Stepwise mutation of a nanobody against a clostridial WYL domain-containing protein

The target was a WYL domain-containing protein from Clostridia, possibly a single domain of it: MKRFLRYALEHDRRIRAVFMRDGKMVQKTVHVLAFDGETVTLRAGAKGAPFTLPVGDLLSCDYARGDHGED

The starting nanobody, numbered sequentially along the chain, was: EVQLVESGGGLVQPGGSLRLSCAASGYPFSEAVMGWYRQAPGKGREFVAAITGDGRTYYADSVKGRFTISRDNSKNTVYLQMNSLRAEDTAVYYCAAIWLDLPIRTYWGQGTQVTVSS

Structure prediction before any mutation:
């Protein structure tokens, strides 16, 4: 997880993420704005306010479609 | 085939306790997020608690401090210890198995009735 987030931050890659927010399990495509090793700051879409989670509350992620080298 | 069987529901007085169990089969139990949801008459299904494969827990604010979720991977079973029960906890309680492969998939049990009445 930590290497994945660092790579996504450094290469400005969007991720699909499953995370806990406000007592709900949420799946969204997000930008990784910051990662300090323990917390991650995300933004959903261009209009979303940034939000910060402990890395443990980020339950699953992969690269968003269209972020592979061919796209 | 994924199967989830809830048990431990019943009638209890306010302030009482119940322990719900959910026996799971048909998938690698340790890989799923296990959860409890509930549905009161005339309302939508709401989140109660969840526990990840590595043991991290999450609770709805309405139950935090009163309910405890746990799992026993050797028995493929998830539990909900419900203490200090109140009338508003009356609902059908559903076990959920949540696969985190994107997009997520959720499998549901049949439910067990919990009734809190004086």
């Amino acid at each position: 997880m930590k290497r994945f987030l660092r790579y996504a931050l450094e290469h400005d890659r969007r991720i699909r993420a499953v995370f806990m927010r406000d007592g709900k399990m949420v799946q969204k495509t997000v930008h990784v704005l910051a990662f300090d090793g323990e917390t991650v700051t995300l933004r959903a879409g261009a209009k979303g306010a940034p939000f910060t989670l402990p890395v443990g509350d980020l339950l699953s992620c992969d690269y968003a479609r269209g972020d592979h080298g061919e796209d | 085939e994924v199967q989830l069987v809830e048990s431990g529901g019943g009638l209890v007085q306010p302030g009482g306790s119940l322990r719900l169990s959910c026996a799971a089969s048909g998938y690698p139990f340790s890989e799923a997020v296990m959860g409890w949801y509930r549905q009161a008459p005339g309302k939508g299904r709401e989140f109660v608690a969840a526990i990840t494969g590595d043991g991290r827990t999450y609770y709805a604010d309405s139950v935090k401090g009163r309910f405890t979720i746990s799992r026993d991977n050797s028995k493929n079973t998830v539990y909900l210890q419900m203490n200090s029960l109140r009338a508003e906890d009356t609902a059908v309680y559903y076990c959920a198995a949540i696969w985190l492969d994107l997009p997520i998939r959720t499998y549901w049990g049949q439910g067990t009735q919990v009734t809190v009445s004086s």

All structures and effects described here were computed, not measured, with each effect reflecting how a predicted interface was rated.

The first step put lysine in place of Tyr58 in the nanobody's CDR2, and predicted affinity was higher. The starting design had no reliable binding position, whereas Lys58 lay against the target's Gly56 and Asp57 and formed a salt bridge with the latter. Pairing opposite charges probably helped anchor the nanobody. This variant became the parent, the best design so far and the basis for further mutations.

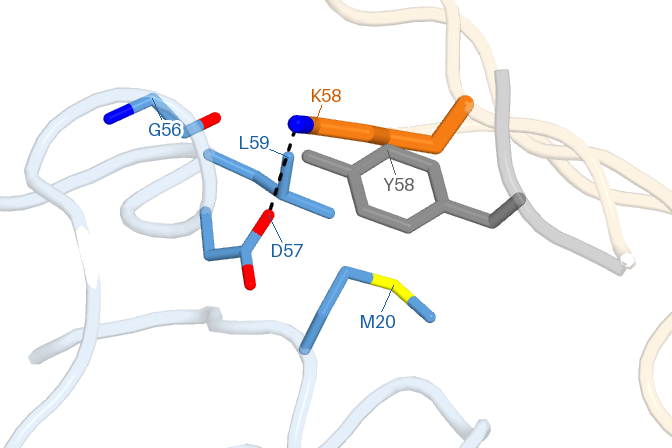
Lysine (orange) in place of Tyr58 (gray), with the target's Met20, Gly56, Asp57 and Leu59 (blue). Dashes in these pictures mark polar contacts in a single prediction; the text counts only contacts that most of the models share.

With threonine in place of Val33 in CDR1, computed binding went down. Valine had packed against the target's Val18 and Leu59, while threonine only grazed these and their neighbors. The two side chains are similar in size, so the likely problem was a hydroxyl group facing a hydrophobic patch.

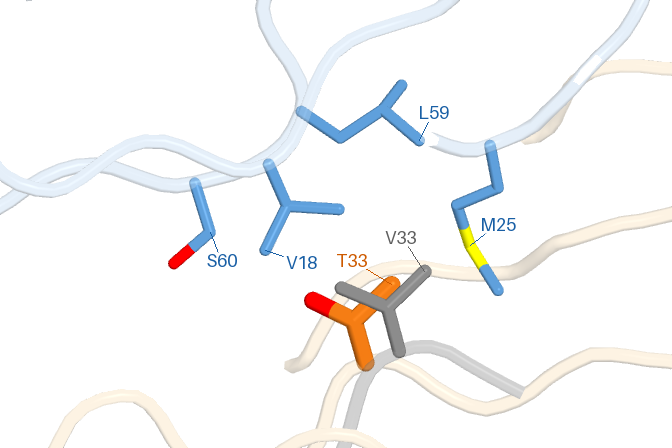
Threonine in place of Val33, with the target's Val18, Met25, Leu59 and Ser60.

Lysine in place of Arg105 in CDR3 left predicted affinity about the same, and the parent stayed. Arginine had only brushed the target's Gln27, and the lysine variant made a backbone hydrogen bond to it. Either positive side chain appeared acceptable here.

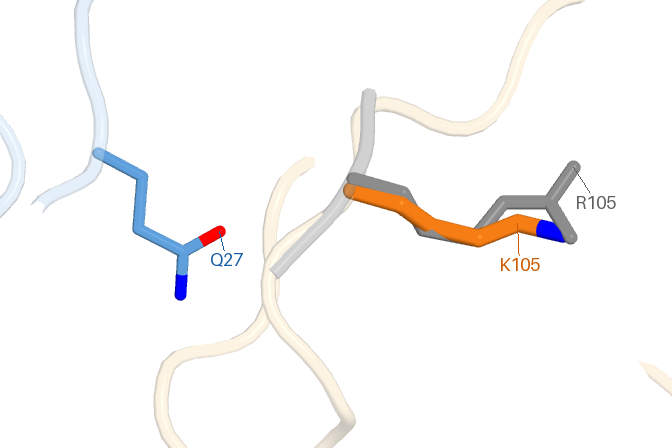
Lysine in place of Arg105, with the target's Gln27.

Asparagine in place of Thr52 in CDR2 also made little difference to computed binding and was not kept. It preserved threonine's packing on the target's Leu59 and added a hydrogen bond to that residue's backbone. The nanobody's Arg56 lost its own bond to the same backbone, so gain and loss may have cancelled.

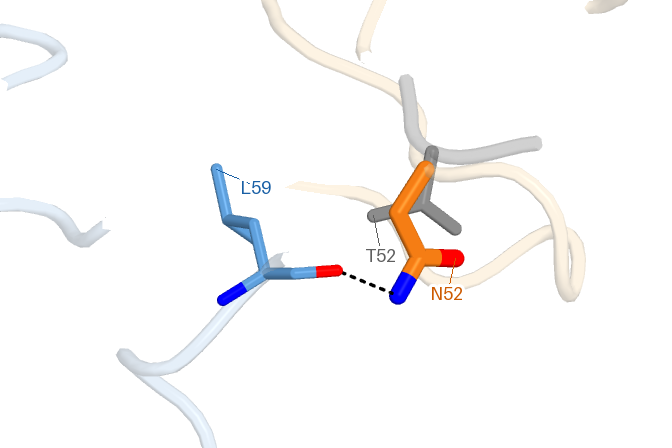
Asparagine in place of Thr52, with the target's Leu59.

Next came leucine in place of Val33, which gave lower predicted affinity. Leucine still packed on the target's Val18 and Leu59, but the surrounding contacts shifted. Although some new ones formed, the nanobody's Ile98 left Val18, and its framework Tyr37 lost a hydrogen bond to the backbone of the target's Met25. Together with the threonine result, this suggested that size mattered here as well as hydrophobicity.

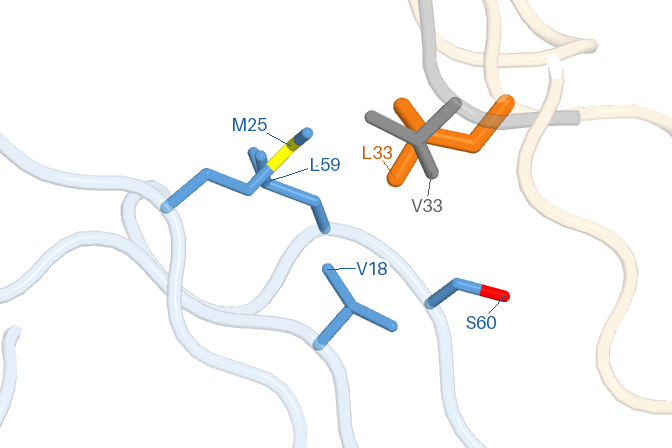
Leucine in place of Val33, with the target's Val18, Met25, Leu59 and Ser60.

When methionine stood in place of Leu100 in CDR3, computed binding went down. Leucine had made a backbone hydrogen bond to the target's Arg16 and packed across Arg16, Ala17, Val18, Ser60 and Cys61. The methionine variant could not be placed on the target with confidence, perhaps because a flexible, unbranched side chain held this broad patch less well.

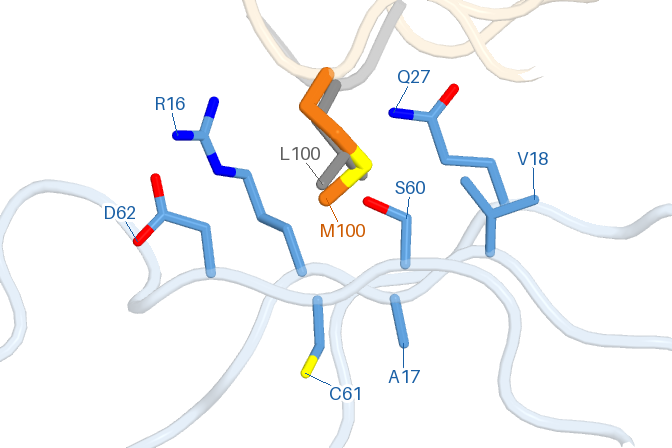
Methionine in place of Leu100, with the target's Arg16 to Val18, Gln27 and Ser60 to Asp62.

The following step combined tryptophan in place of Gly35 in CDR1 with serine in place of Leu100. Predicted affinity was lower, and again no dependable complex emerged. Glycine had just reached the target's Met25, where a large ring might not fit, and serine removed most of leucine's packing surface. Either mutation could have been responsible.

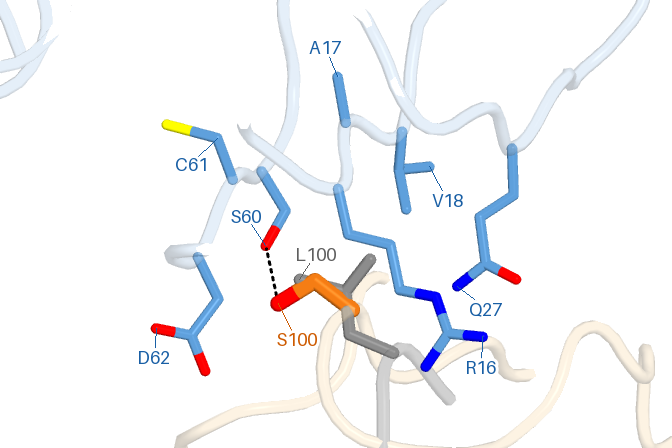
Serine in place of Leu100, with the target's Arg16 to Val18, Gln27 and Ser60 to Asp62.

Computed binding went down with asparagine in place of Lys58. Asparagine touched the target's Met20 and hydrogen-bonded to Asp57, but the salt bridge and the packing on Gly56 and Asp57 were gone. A neutral hydrogen bond seemed a poor substitute for the charge pair.

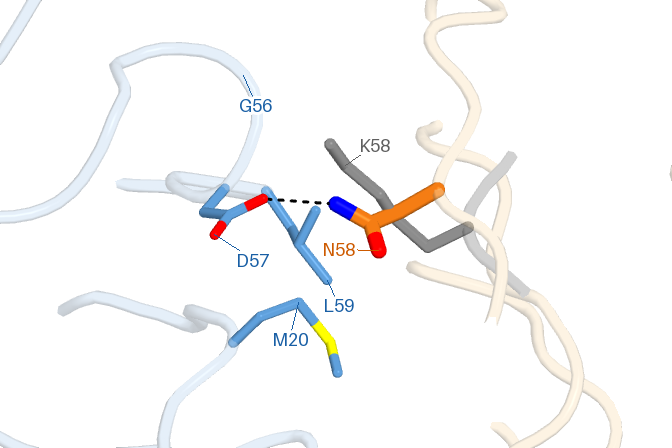
Asparagine in place of Lys58, with the target's Met20, Gly56, Asp57 and Leu59.

Isoleucine in place of Leu102 and glutamate in place of Ile104, both in CDR3, gave higher predicted affinity. Position 102 only skimmed the target's Gln27 before and after, while position 104 exchanged packing on Gln27 for a backbone hydrogen bond. The nanobody's Tyr37 also gained packing on the target's Met25. Neither mutation was tested alone, so the credit could not be divided, and both joined Lys58 in the new parent.

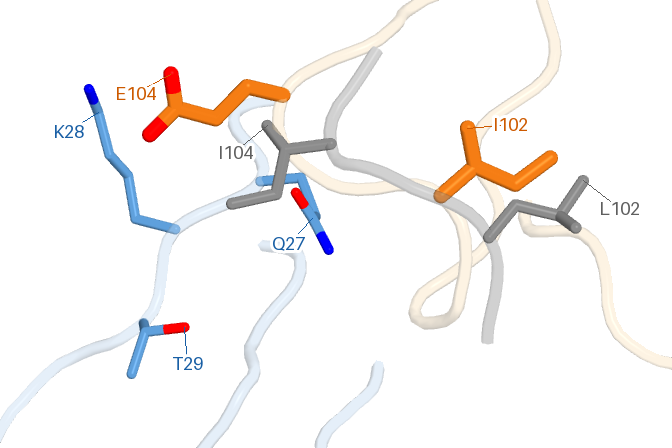
Isoleucine in place of Leu102 and glutamate in place of Ile104, with the target's Gln27, Lys28 and Thr29.

In the same loop, leucine in place of Asp101 with aspartate in place of Pro103 sent computed binding sharply down. Asp101's salt bridge with the target's Arg16 gave way to leucine packing on the target's Asp62. Position 103 went from a faint contact with Gln27 to a backbone hydrogen bond, and the nanobody's Val33 lost the target's Leu59. Losing the charge pair, the rigidity of proline, or both may have unsettled the loop.

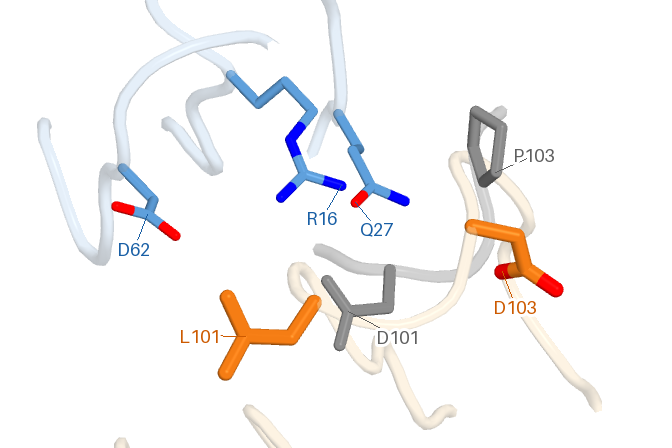
Leucine in place of Asp101 and aspartate in place of Pro103, with the target's Arg16, Gln27 and Asp62.

Predicted affinity was far lower with proline in place of Glu104. The backbone hydrogen bond to the target's Gln27 was reduced to packing. Elsewhere, the nanobody's Val33 left the target's Val18, Tyr37 lost its bond to Met25, and Asp101 traded its salt bridge with Arg16 for a backbone bond. Proline has no amide hydrogen and restricts the backbone, which could explain such widespread disturbance.

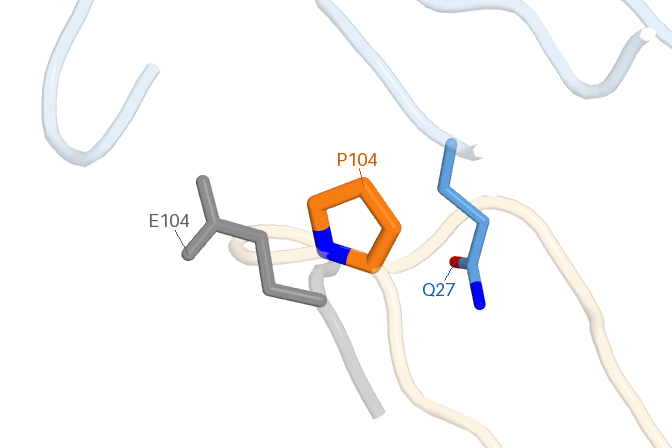
Proline in place of Glu104, with the target's Gln27 and the parent overlaid on the new pose.

Isoleucine in place of Arg56, together with phenylalanine in place of Lys58, made computed binding go down steeply. Arg56 had hydrogen-bonded to the backbone of the target's Leu58 and Leu59, whereas isoleucine held no lasting contact. Phenylalanine packed on Leu59 but gave up the salt bridge with Asp57. The pair removed polar links that hydrocarbon side chains cannot make, though each mutation's share of the loss was unknown.

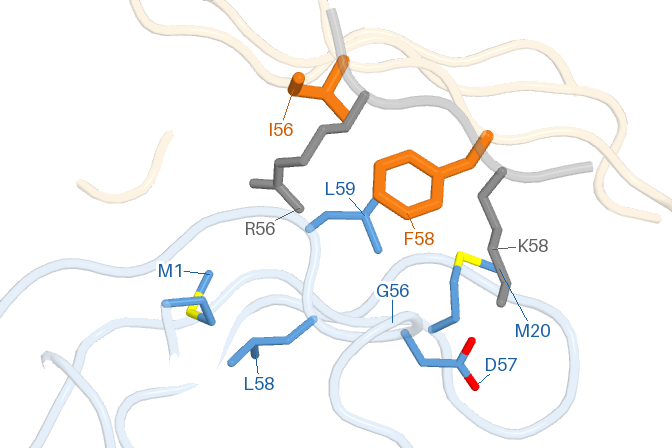
Isoleucine in place of Arg56 and phenylalanine in place of Lys58, with the target's Met1, Met20 and Gly56 to Leu59.

Aspartate in place of Trp99 in CDR3 resulted in much lower predicted affinity and no trustworthy binding position. Tryptophan had scarcely touched the target's Gln27, so direct contacts did not explain the loss. Its ring may have supported the shape of the loop.

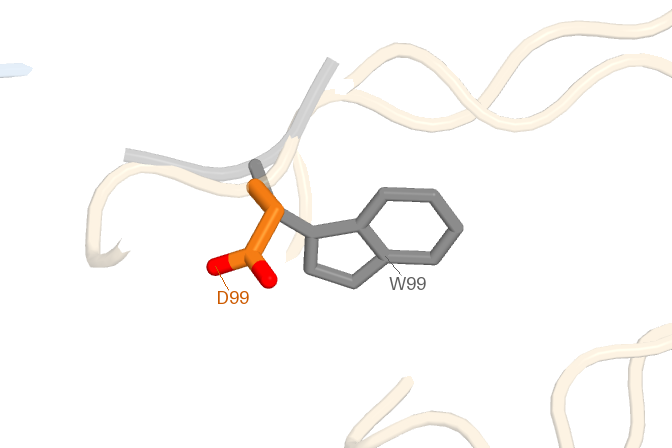
Aspartate in place of Trp99, with no target residue near enough to draw.

With aspartate in place of Thr52, computed binding went down. Packing on the target's Leu59 persisted, while the backbone bond to Gln27 passed from the nanobody's Glu104 to Ile102. These contacts offered no clear cause, but since asparagine had been tolerated, the negative charge was a plausible one.

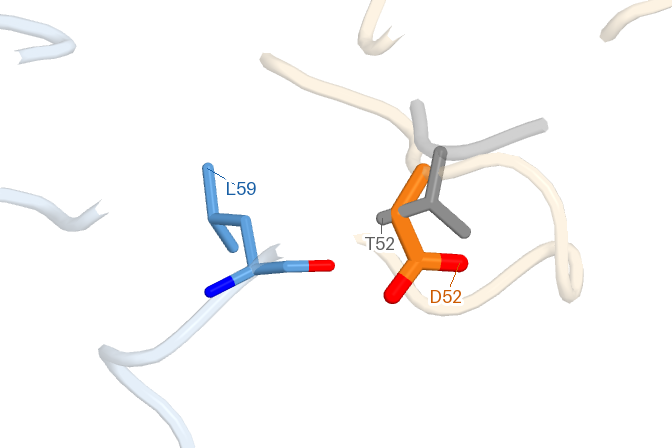
Aspartate in place of Thr52, with the target's Leu59.

Phenylalanine in place of Val33 and glutamate in place of Asp101 left predicted affinity far lower. The parent had packed on the target's Val18 and Leu59 through valine and paired with Arg16 through aspartate, but this variant had no reliable placement. Crowding at position 33 would fit the leucine result, although the longer acid could also have contributed.

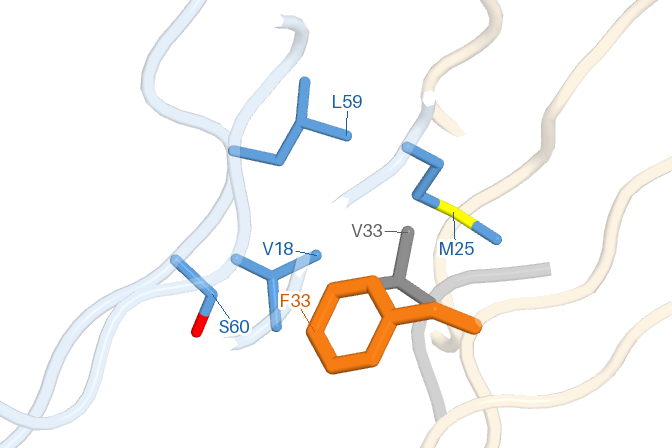
Phenylalanine in place of Val33, with the target's Val18, Met25, Leu59 and Ser60.

Tyrosine in place of Leu100 made computed binding go up. It kept leucine's packing on the target's Arg16, Ala17, Ser60 and Cys61, gave up Val18 and reached Asp62, while the backbone hydrogen bond moved from Arg16 to Gln27. The nanobody's Glu104 gained a salt bridge with the target's Lys28 as Asp101 lost its own with Arg16. A rigid, flat ring may have suited this patch better than leucine or methionine, and the mutation was kept.

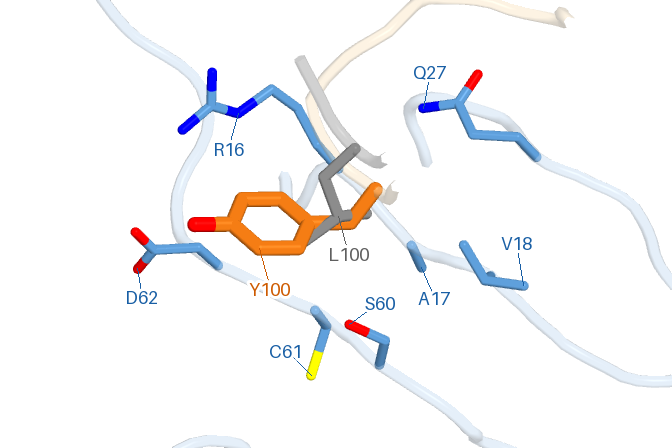
Tyrosine in place of Leu100, with the target's Arg16 to Val18, Gln27 and Ser60 to Asp62.

This variant, carrying Lys58, Tyr100, Ile102 and Glu104, was the best overall. Its predicted affinity was far higher than that of the starting design, though its interface was modelled with only moderate confidence.

The final sequence was: EVQLVESGGGLVQPGGSLRLSCAASGYPFSEAVMGWYRQAPGKGREFVAAITGDGRTKYADSVKGRFTISRDNSKNTVYLQMNSLRAEDTAVYYCAAIWYDIPERTYWGQGTQVTVSS

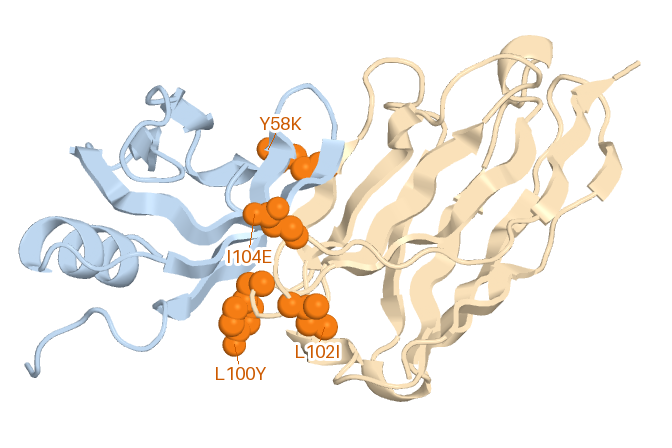
The final complex, with the target in pale blue, the nanobody in pale orange and the mutated side chains as orange spheres.

The predictions favored a hydrophobic center bordered by polar links. In the center, the nanobody's Val33, Tyr37, Phe47, Ala50 and Ile98 covered a target surface including Val18, Met20, Met25 and Leu59, although only position 33 among them was varied, and it preferred small, nonpolar valine. In CDR2, the favored arrangement was lysine at 58 facing the target's Asp57, arginine at 56 bonding to the target backbone, and a small neutral residue at 52. In CDR3, it was tyrosine at 100 spanning the target's Arg16 and Ser60 to Asp62, and glutamate at 104 beside its Gln27 and Lys28.

The predictions argued against threonine or larger side chains at 33, aspartate at 52 or 99, methionine at 100, proline at 104, and removing the positive charge at 58. They also favored keeping Trp99, even though it hardly met the target.